Mutating a minibinder against a Fodinibius DUF3630 family protein

A methionine sat amid the leucines, valine and isoleucine of a greasy helical face on the target, a DUF3630 family protein from Fodinibius, with a short strand alongside. Every structure and binding effect described here came from computation, and none was measured.

Target sequence: MKNTNTVLIQKDNLCIEQCSCCDNIHLMYQSLLLKFTPESFADFEAALSKLDFENRAITFGDGTDKMLINTPQKEIQLCFTKKEFELLRQSLKEALLMLEVSHILYG

Starting 66-residue binder, the first lead: NNNFFFKYFYKFLKKILKKIKKKKKLTKKQKKKLKKVLKRAAREAGVSPGDVEAFVEKYLEFELFQ

Predicted structure:
């Protein structure tokens, strides 16, 4: 089956694509595949932009600091180091900018 | 970290400019909207708007910023 997705952002282990058939957005990062509508994707970026790693991080038993992000399934949380969180947040912002530019050009 | 954003910003900006260059012709309204978006992105990345304007004009080979 041919891939009809448009790549918005591609980095080493992070990819954000938009499906041409339904406009849904797929975020592939590490072991995660997260699926969003365009609206929920924007909401996710906005939510992450309000978070401060230093205020929200938890120190684990091995001494590492990580931020936990809730999902709709209460038994599942996303867990990121500072570097991972910052890369994720920046990549969401870049993807939204790419969508905005594409809308101006072809909308 | 400003150095991180600086490296990513120009790499990301090139990707945007490639899309814009592909379009060939832009209306005045599209140019105005694109200028606003690119200036906002530069500000958020901590990059001088003047530096961004120079880079964009060089890359596109046509006027976007007048």
């Amino acid at each position: 089956m041919k891939n009809t997705n448009t790549v918005l952002i591609q980095k080493d282990n992070l990819c954000i694509e938009q499906c041409s058939c339904c406009d849904n957005i797929h975020l592939m990062y590490q072991s995660l595949l997260l699926k969003f509508t365009p609206e929920s994707f924007a909401d996710f970026e906005a939510a992450l932009s309000k978070l401060d790693f230093e205020n929200r991080a938890i120190t684990f038993g091995d001494g590492t600091d990580k931020m936990l992000i809730n999902t709709p399934q209460k038994e599942i949380q996303l867990c990121f180091t500072k570097k991972e969180f910052e890369l994720l947040r920046q990549s969401l912002k870049e993807a939204l900018l790419m969508l905005e530019v594409s809308h101006i050009l072809y909308g | 970290n400003n150095n991180f954003f600086f490296k990513y910003f120009y790499k990301f900006l090139k990707k945007i400019l490639k899309k814009i260059k592909k379009k060939k012709k832009l209306t005045k309204k599209q140019k105005k909207k694109l200028k606003k978006v690119l200036k906002r992105a530069a500000r958020e990345a901590g990059v001088s708007p003047g530096d961004v304007e120079a880079f964009v004009e060089k890359y596109l080979e046509f006027e976007l910023f007048q």

The binder laid two helices against the site. Mutations always refer to the binder, and each round's set was applied together to the current lead.

Round 1 was p.Ile16Val/p.Gln30Asn/p.Arg40Leu. Ile16, in the first helix, touched target Met98 and Val101. In the second helix, Gln30 hydrogen-bonded to the target backbone at Ile104 and Leu105, and Arg40 formed a salt bridge with target Glu100. The predicted annotation was strongly affinity-reducing. Val16 kept its partners, but Asn30, probably too short, lost the Leu105 bond, and Leu40 found no stable contact.

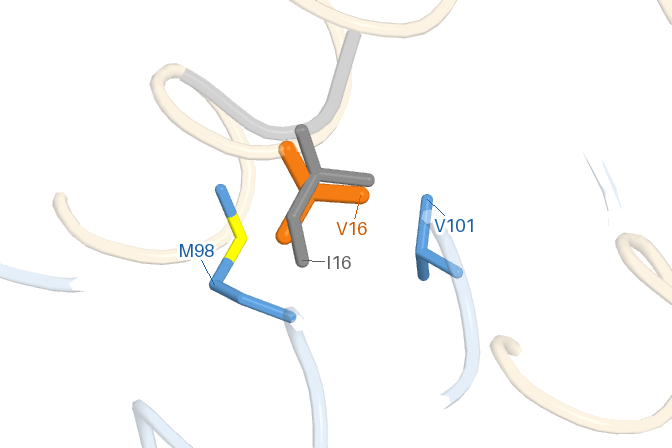
p.Ile16Val beside target Met98 and Val101, with the old side chain gray, the new one orange and target residues blue. Here and below, any dashes link polar atoms that lie close in one sampled model; only those that persist from model to model count as bonds in the text.

Round 2 was p.Phe5Trp/p.Lys15Thr/p.Ile20Val. Loop residue Phe5 rested on target Gln90; in the first helix, Lys15 grazed target Gln10 and Met98, and Ile20 met Leu105. The modelled binder was about as sticky as before, and the lead stood. Trp5 spread onto target Lys93, Glu94 and Leu97, Thr15 met Met98 and Val20 kept Leu105, while binder Leu34 lost Ile104. Gains and losses may have cancelled.

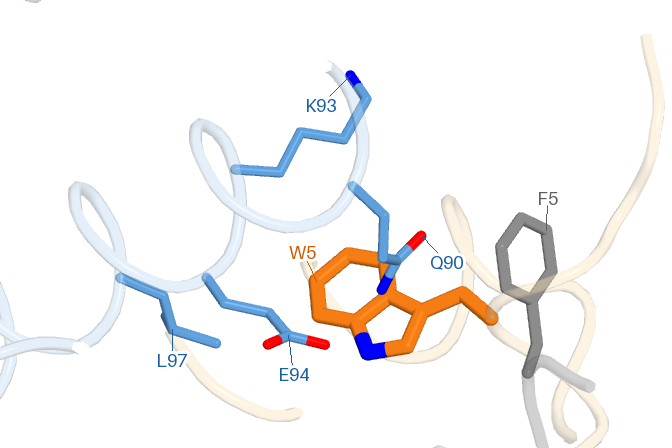
p.Phe5Trp with target Gln90, Lys93, Glu94 and Leu97.

Round 3, p.Phe5Leu/p.Leu26Trp/p.Gln30Lys, replaced the ring on target Gln90, a loop leucine that brushed Leu105, and the backbone-bonding glutamine. Against the current lead, predicted affinity fell. Trp26 settled on Leu105, but Leu5 hardly reached Gln90 and Lys30 lost the hydrogen bond to Ile104. Added bulk apparently did not offset those losses.

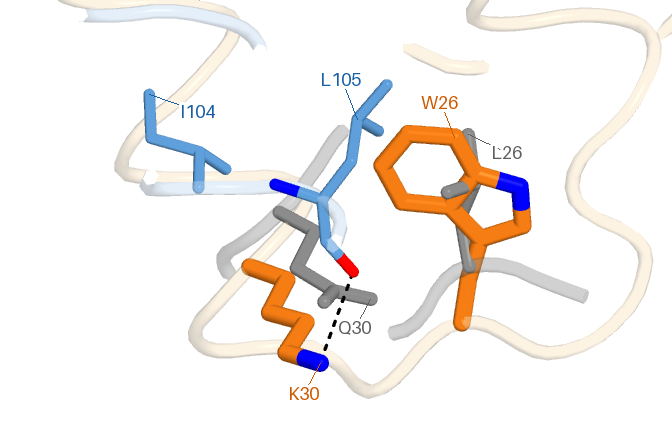
p.Gln30Lys and p.Leu26Trp near target Ile104 and Leu105.

Round 4 was p.Phe12His/p.Lys15Arg/p.Gln30Met. Besides the marginal Lys15 and the bonded Gln30, it changed Phe12, a first-helix ring lying against target Ile9, Glu94, Leu97 and Met98. The computed verdict was affinity-reducing. The binder shifted as His12 bonded to the target backbone at Val7 and Leu8, while Arg15 had no lasting partner. Met30 touched Ile104 and Leu105 but lacked an amide to bond with them. The polar histidine may have preferred the strand to the greasy patch.

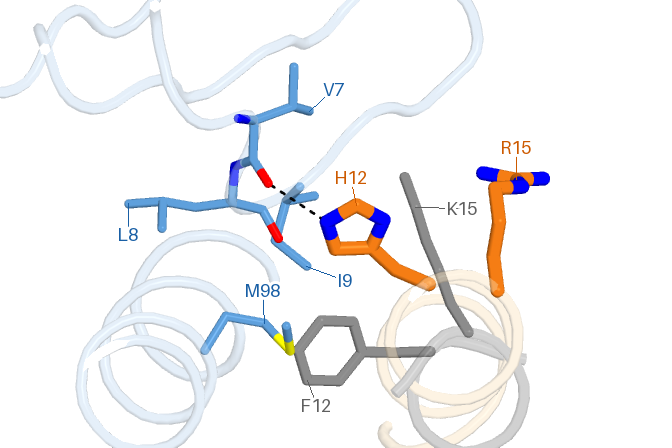
p.Phe12His and p.Lys15Arg with target Val7, Leu8, Ile9 and Met98, the old binder laid onto the new pose.

Round 5, p.Arg40Tyr/p.Ala41Met/p.Glu44Asp, changed the second helix, where Arg40 paired with target Glu100, Ala41 touched Leu97 and Glu44 had no stable partner. The binder was predicted to be stickier and became the current lead. Tyr40 and Met41 both lay against Leu97, and Asp44 formed a salt bridge with target Lys93, although binder Ile20 eased off Leu105. Fuller burial of Leu97 and the new charge pair plausibly outweighed the lost Glu100 bridge, but no mutation was isolated.

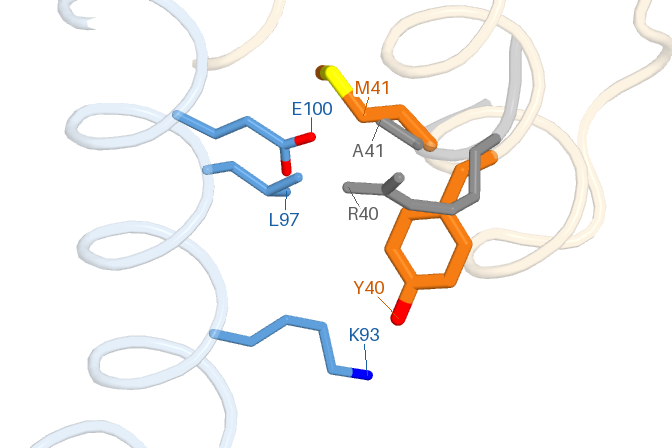
p.Arg40Tyr and p.Ala41Met with target Lys93, Leu97 and Glu100.

Round 6 was p.Phe12Lys/p.Lys33Ile/p.Val37Leu. Phe12 covered the patch around target Met98, while second-helix Lys33 and Val37 leaned on target Ile104 and Glu100. Relative to the new lead, expected affinity dropped sharply. No reliable binding arrangement emerged, so contacts could not be read. A charge placed on the hydrophobic patch was a likely contributor.

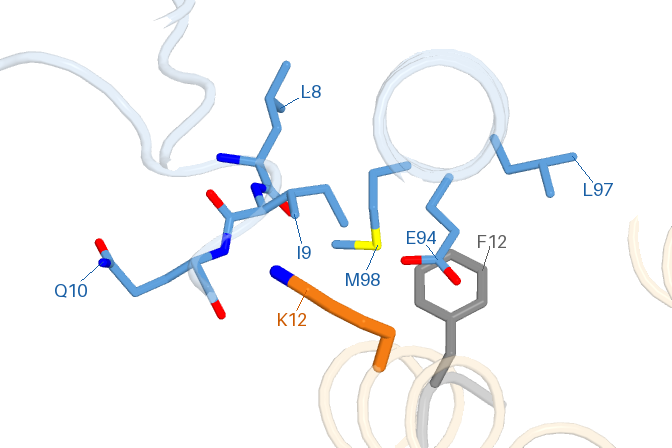
p.Phe12Lys laid onto the earlier pose, near target Ile9, Glu94, Leu97 and Met98.

Round 7, p.Asn2Glu/p.Tyr8Lys/p.Phe12Leu, altered Phe12 along with loop Asn2 and first-helix Tyr8, neither of which engaged the target. The set was scored as affinity-reducing in the prediction. Glu2 and Lys8 stayed free, Leu12 retained only target Glu94, and binder Tyr40 came off Leu97. Leucine, though hydrophobic, seemed too small to span the patch.

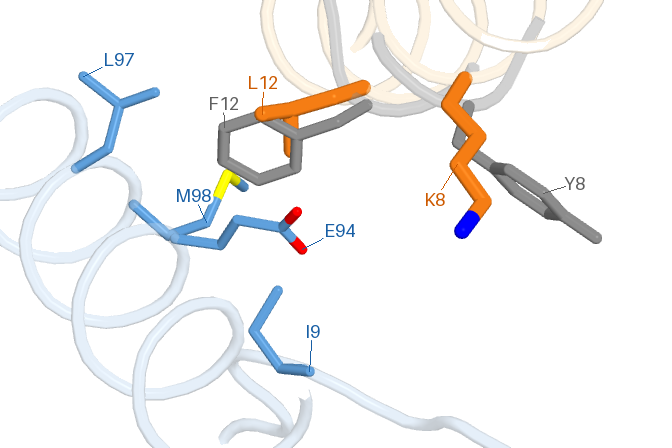
p.Phe12Leu and p.Tyr8Lys with target Ile9, Glu94, Leu97 and Met98.

Round 8 was p.Gln30Lys/p.Lys33His/p.Tyr40Ala. Gln30 and Lys33 sat against target Ile104, and Tyr40 against Leu97. The modelled binder became far less sticky. His33 kept Ile104, but Lys30 bonded only to Leu105 and Ala40 reached nothing. Binder Ile16 also lost Met98, and Leu34 lost Val101. Weakening both ends of the second helix probably loosened the whole interface.

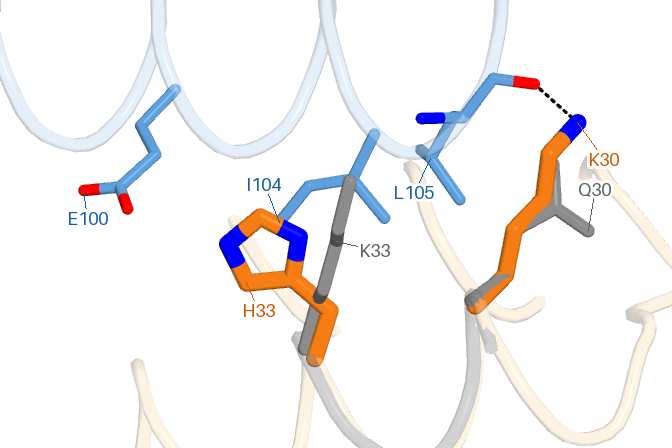
p.Gln30Lys and p.Lys33His near target Glu100, Ile104 and Leu105.

Round 9, p.Asn2Phe/p.Phe12Tyr/p.Leu26His, changed the free Asn2, the ring on target Met98 and the loop residue skimming Leu105. Predicted affinity fell far below baseline, and the complex could not be placed with confidence. Tyrosine's hydroxyl may have been hard to accommodate on the greasy patch, though the other mutations could have contributed.

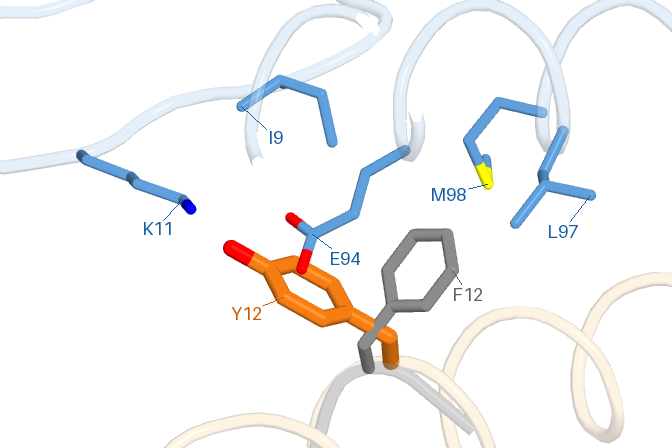
p.Phe12Tyr laid onto the earlier pose, near target Ile9, Lys11, Leu97 and Met98.

Round 10 was p.Asn2Leu/p.Ile16Thr/p.Asp44Arg. Asn2 was unengaged, Ile16 touched target Met98 and Val101, and Asp44 paired with Lys93. The computed annotation was strongly affinity-reducing, with no trustworthy pose. Threonine brought a hydroxyl to a nonpolar contact, and arginine would be expected to repel Lys93; either could have mattered.

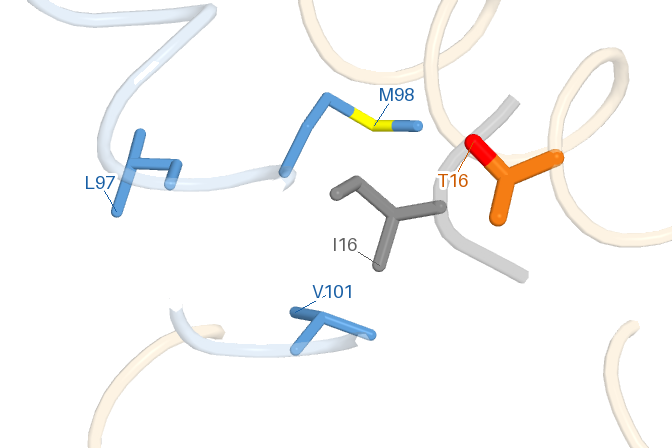
p.Ile16Thr laid onto the earlier pose, near target Leu97, Met98 and Val101.

Round 11, p.Asn2Gln/p.Ile20Lys/p.Val37Asn, replaced Asn2 again, along with Ile20, now only near target Val101 and Leu105, and Val37, which rested on Glu100. The binder was predicted to be much less sticky, and its placement was uncertain. Polar replacements may have disturbed the hydrophobic face or the packing between the binder's helices.

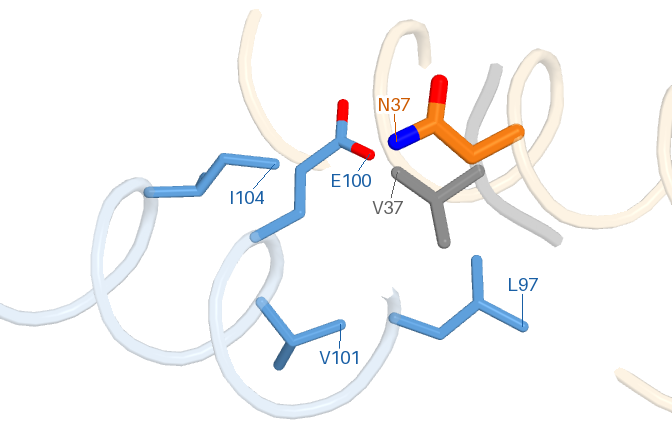
p.Val37Asn laid onto the earlier pose, near target Leu97, Glu100, Val101 and Ile104.

Round 12 was p.Phe12Met/p.Lys19Val/p.Gln30Glu. Phe12 and first-helix Lys19 both touched target Met98, while Gln30 held the backbone. Compared with the current lead, computed affinity declined. Met12 kept Ile9, Glu94 and Met98 but missed Leu97, and Val19 made only glancing contact. Glu30 lost the hydrogen bonds, probably because a carboxylate cannot donate them to backbone carbonyls.

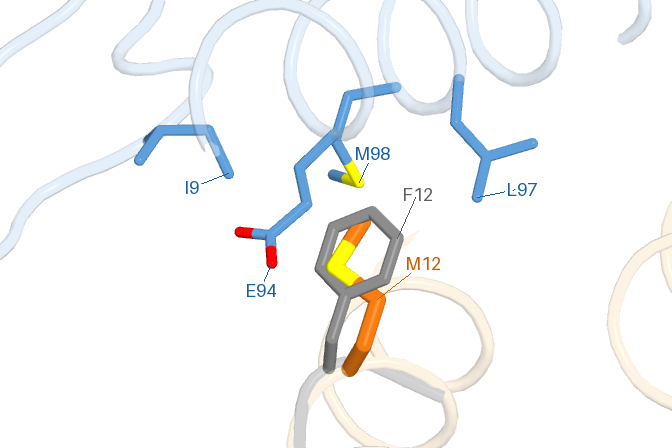
p.Phe12Met with target Ile9, Glu94, Leu97 and Met98.

Round 13, p.Phe12Tyr/p.Lys15Arg/p.Lys33Arg, changed the ring on target Met98 and the lysines grazing Gln10 and leaning on Ile104. The prediction marked it strongly affinity-reducing. The pose moved: Tyr12 left the target helix and bonded to the backbone of Gln10, Arg15 bonded to that of Val7 and Leu8, and Arg33 paired with Glu100. Binder Gln30 lost its Leu105 bond. The new polar contacts apparently came at the cost of a better hydrophobic fit.

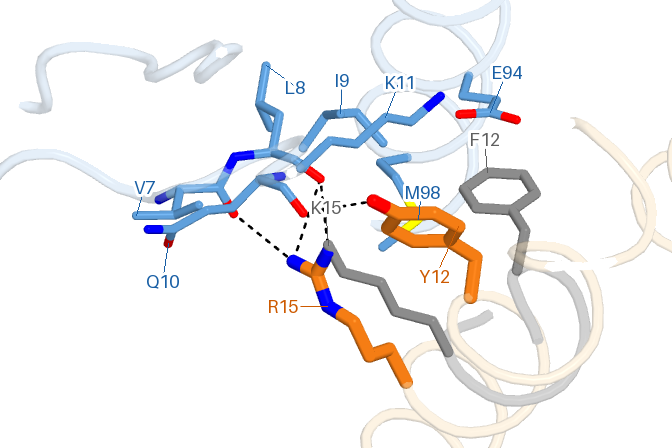
p.Phe12Tyr and p.Lys15Arg with target Val7, Leu8, Ile9, Gln10 and Met98.

Round 14, p.Phe5Lys/p.Tyr8Lys/p.Phe62Ile, replaced aromatic residues in the early loop, first helix and tail, none of which held the target steadily in the current lead. The modelled binder became stickier and took over as lead. The new residues also stayed clear of the target, while binder Lys19 moved from Met98 to Ser102. The contacts did not explain the gain.

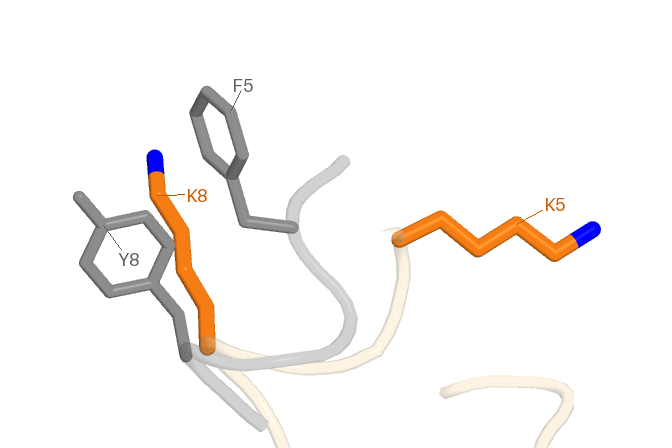
p.Tyr8Lys and p.Phe5Lys, with no target residue close enough to draw.

Round 15 was p.Phe12Tyr/p.Lys23Pro/p.Leu34Glu. Besides Phe12, it changed loop Lys23, which bonded to the target backbone at Leu105 and touched Tyr106, and second-helix Leu34, which lay on Val101 and Ile104. Against the new baseline, predicted affinity plunged, and no dependable pose remained. Proline could not supply lysine's bond, and glutamate probably suited the nonpolar surface poorly.

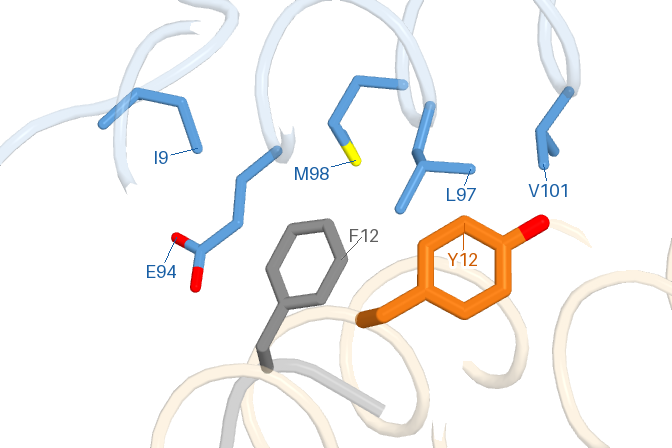
p.Phe12Tyr laid onto the earlier pose, near target Ile9, Leu97, Met98 and Val101.

Round 16, p.Phe12Arg/p.Gln30Tyr/p.Val37Tyr, replaced the binder's contacts with target Met98, the Ile104 and Leu105 backbone, and Glu100. The computed call was strongly affinity-reducing, without a credible pose. A charge on the greasy patch, loss of the amide and crowding at position 37 were all possible causes.

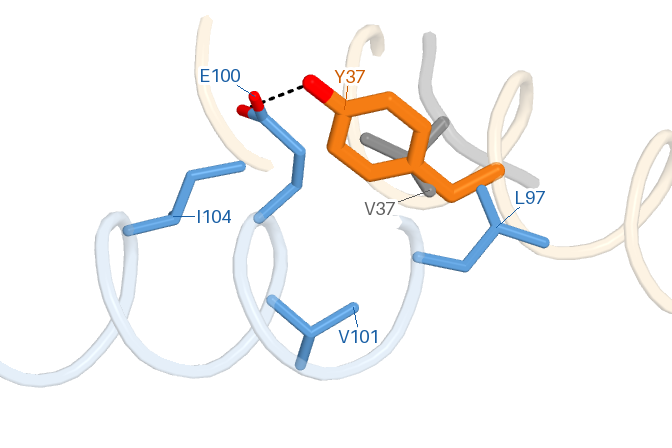
p.Val37Tyr near target Leu97, Glu100, Val101 and Ile104.

Round 17 was p.Lys23Tyr/p.Lys33Tyr/p.Leu34Arg. Lys23 held target Leu105 and Tyr106, Lys33 touched Ile104, and Leu34 covered Val101 and Ile104. The binder was predicted to be far less sticky and could not be confidently positioned. As with glutamate, a charge at position 34 may have been costly to bury.

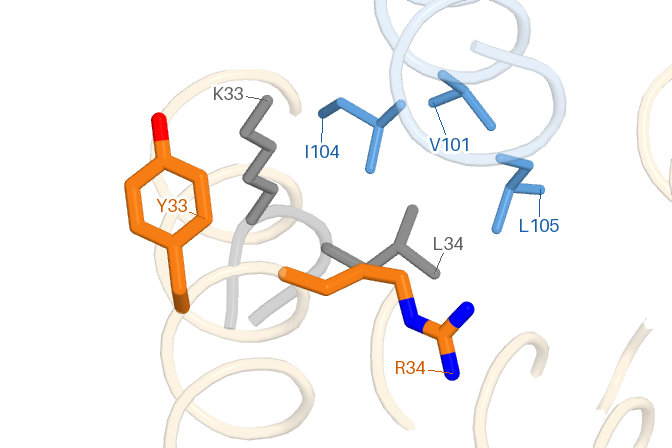
p.Leu34Arg and p.Lys33Tyr near target Val101, Ile104 and Leu105.

The best design came from round 14 and carried p.Phe5Lys/p.Tyr8Lys/p.Arg40Tyr/p.Ala41Met/p.Glu44Asp/p.Phe62Ile. It was predicted to bind better than the start, with a confident interface in which binder Lys15 also bonded to the target backbone at Leu8, and Lys19 to Ser102.

Final sequence: NNNFKFKKFYKFLKKILKKIKKKKKLTKKQKKKLKKVLKYMARDAGVSPGDVEAFVEKYLEIELFQ

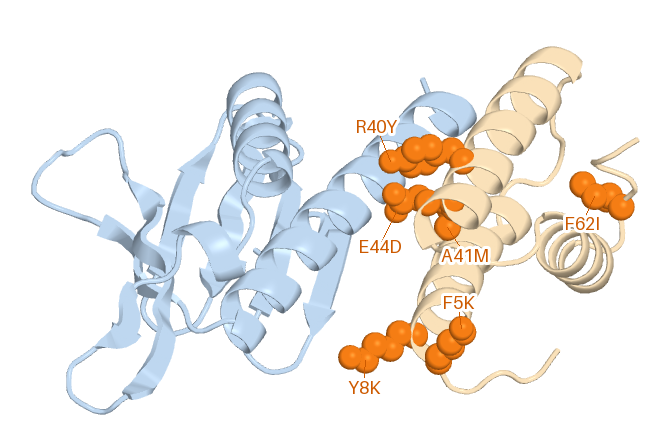
The final complex, with the target pale blue, the binder pale orange and side chains differing from the start as orange spheres.

Since mutations always came in groups, the lessons for single positions remained inferences. The predictions favored hydrophobic cover along the target helix: Phe12 spanning target Ile9, Leu97 and Met98, Ile16 on Met98 and Val101, Leu34 on Val101 and Ile104, and bulky Tyr40 and Met41 on Leu97, with a compact Val37 between. At the ends, they favored an acid at binder position 44 facing target Lys93, and hydrogen-bond donors for the Ile104 and Leu105 backbone, supplied by Gln30 and Lys23. Aromatics at binder positions 5, 8 and 62 appeared dispensable. Every set that replaced Phe12 or Gln30 fared worse, so the predictions argued against changing either, against polar or charged residues on the hydrophobic face, and against trading helix packing for new bonds to the target strand.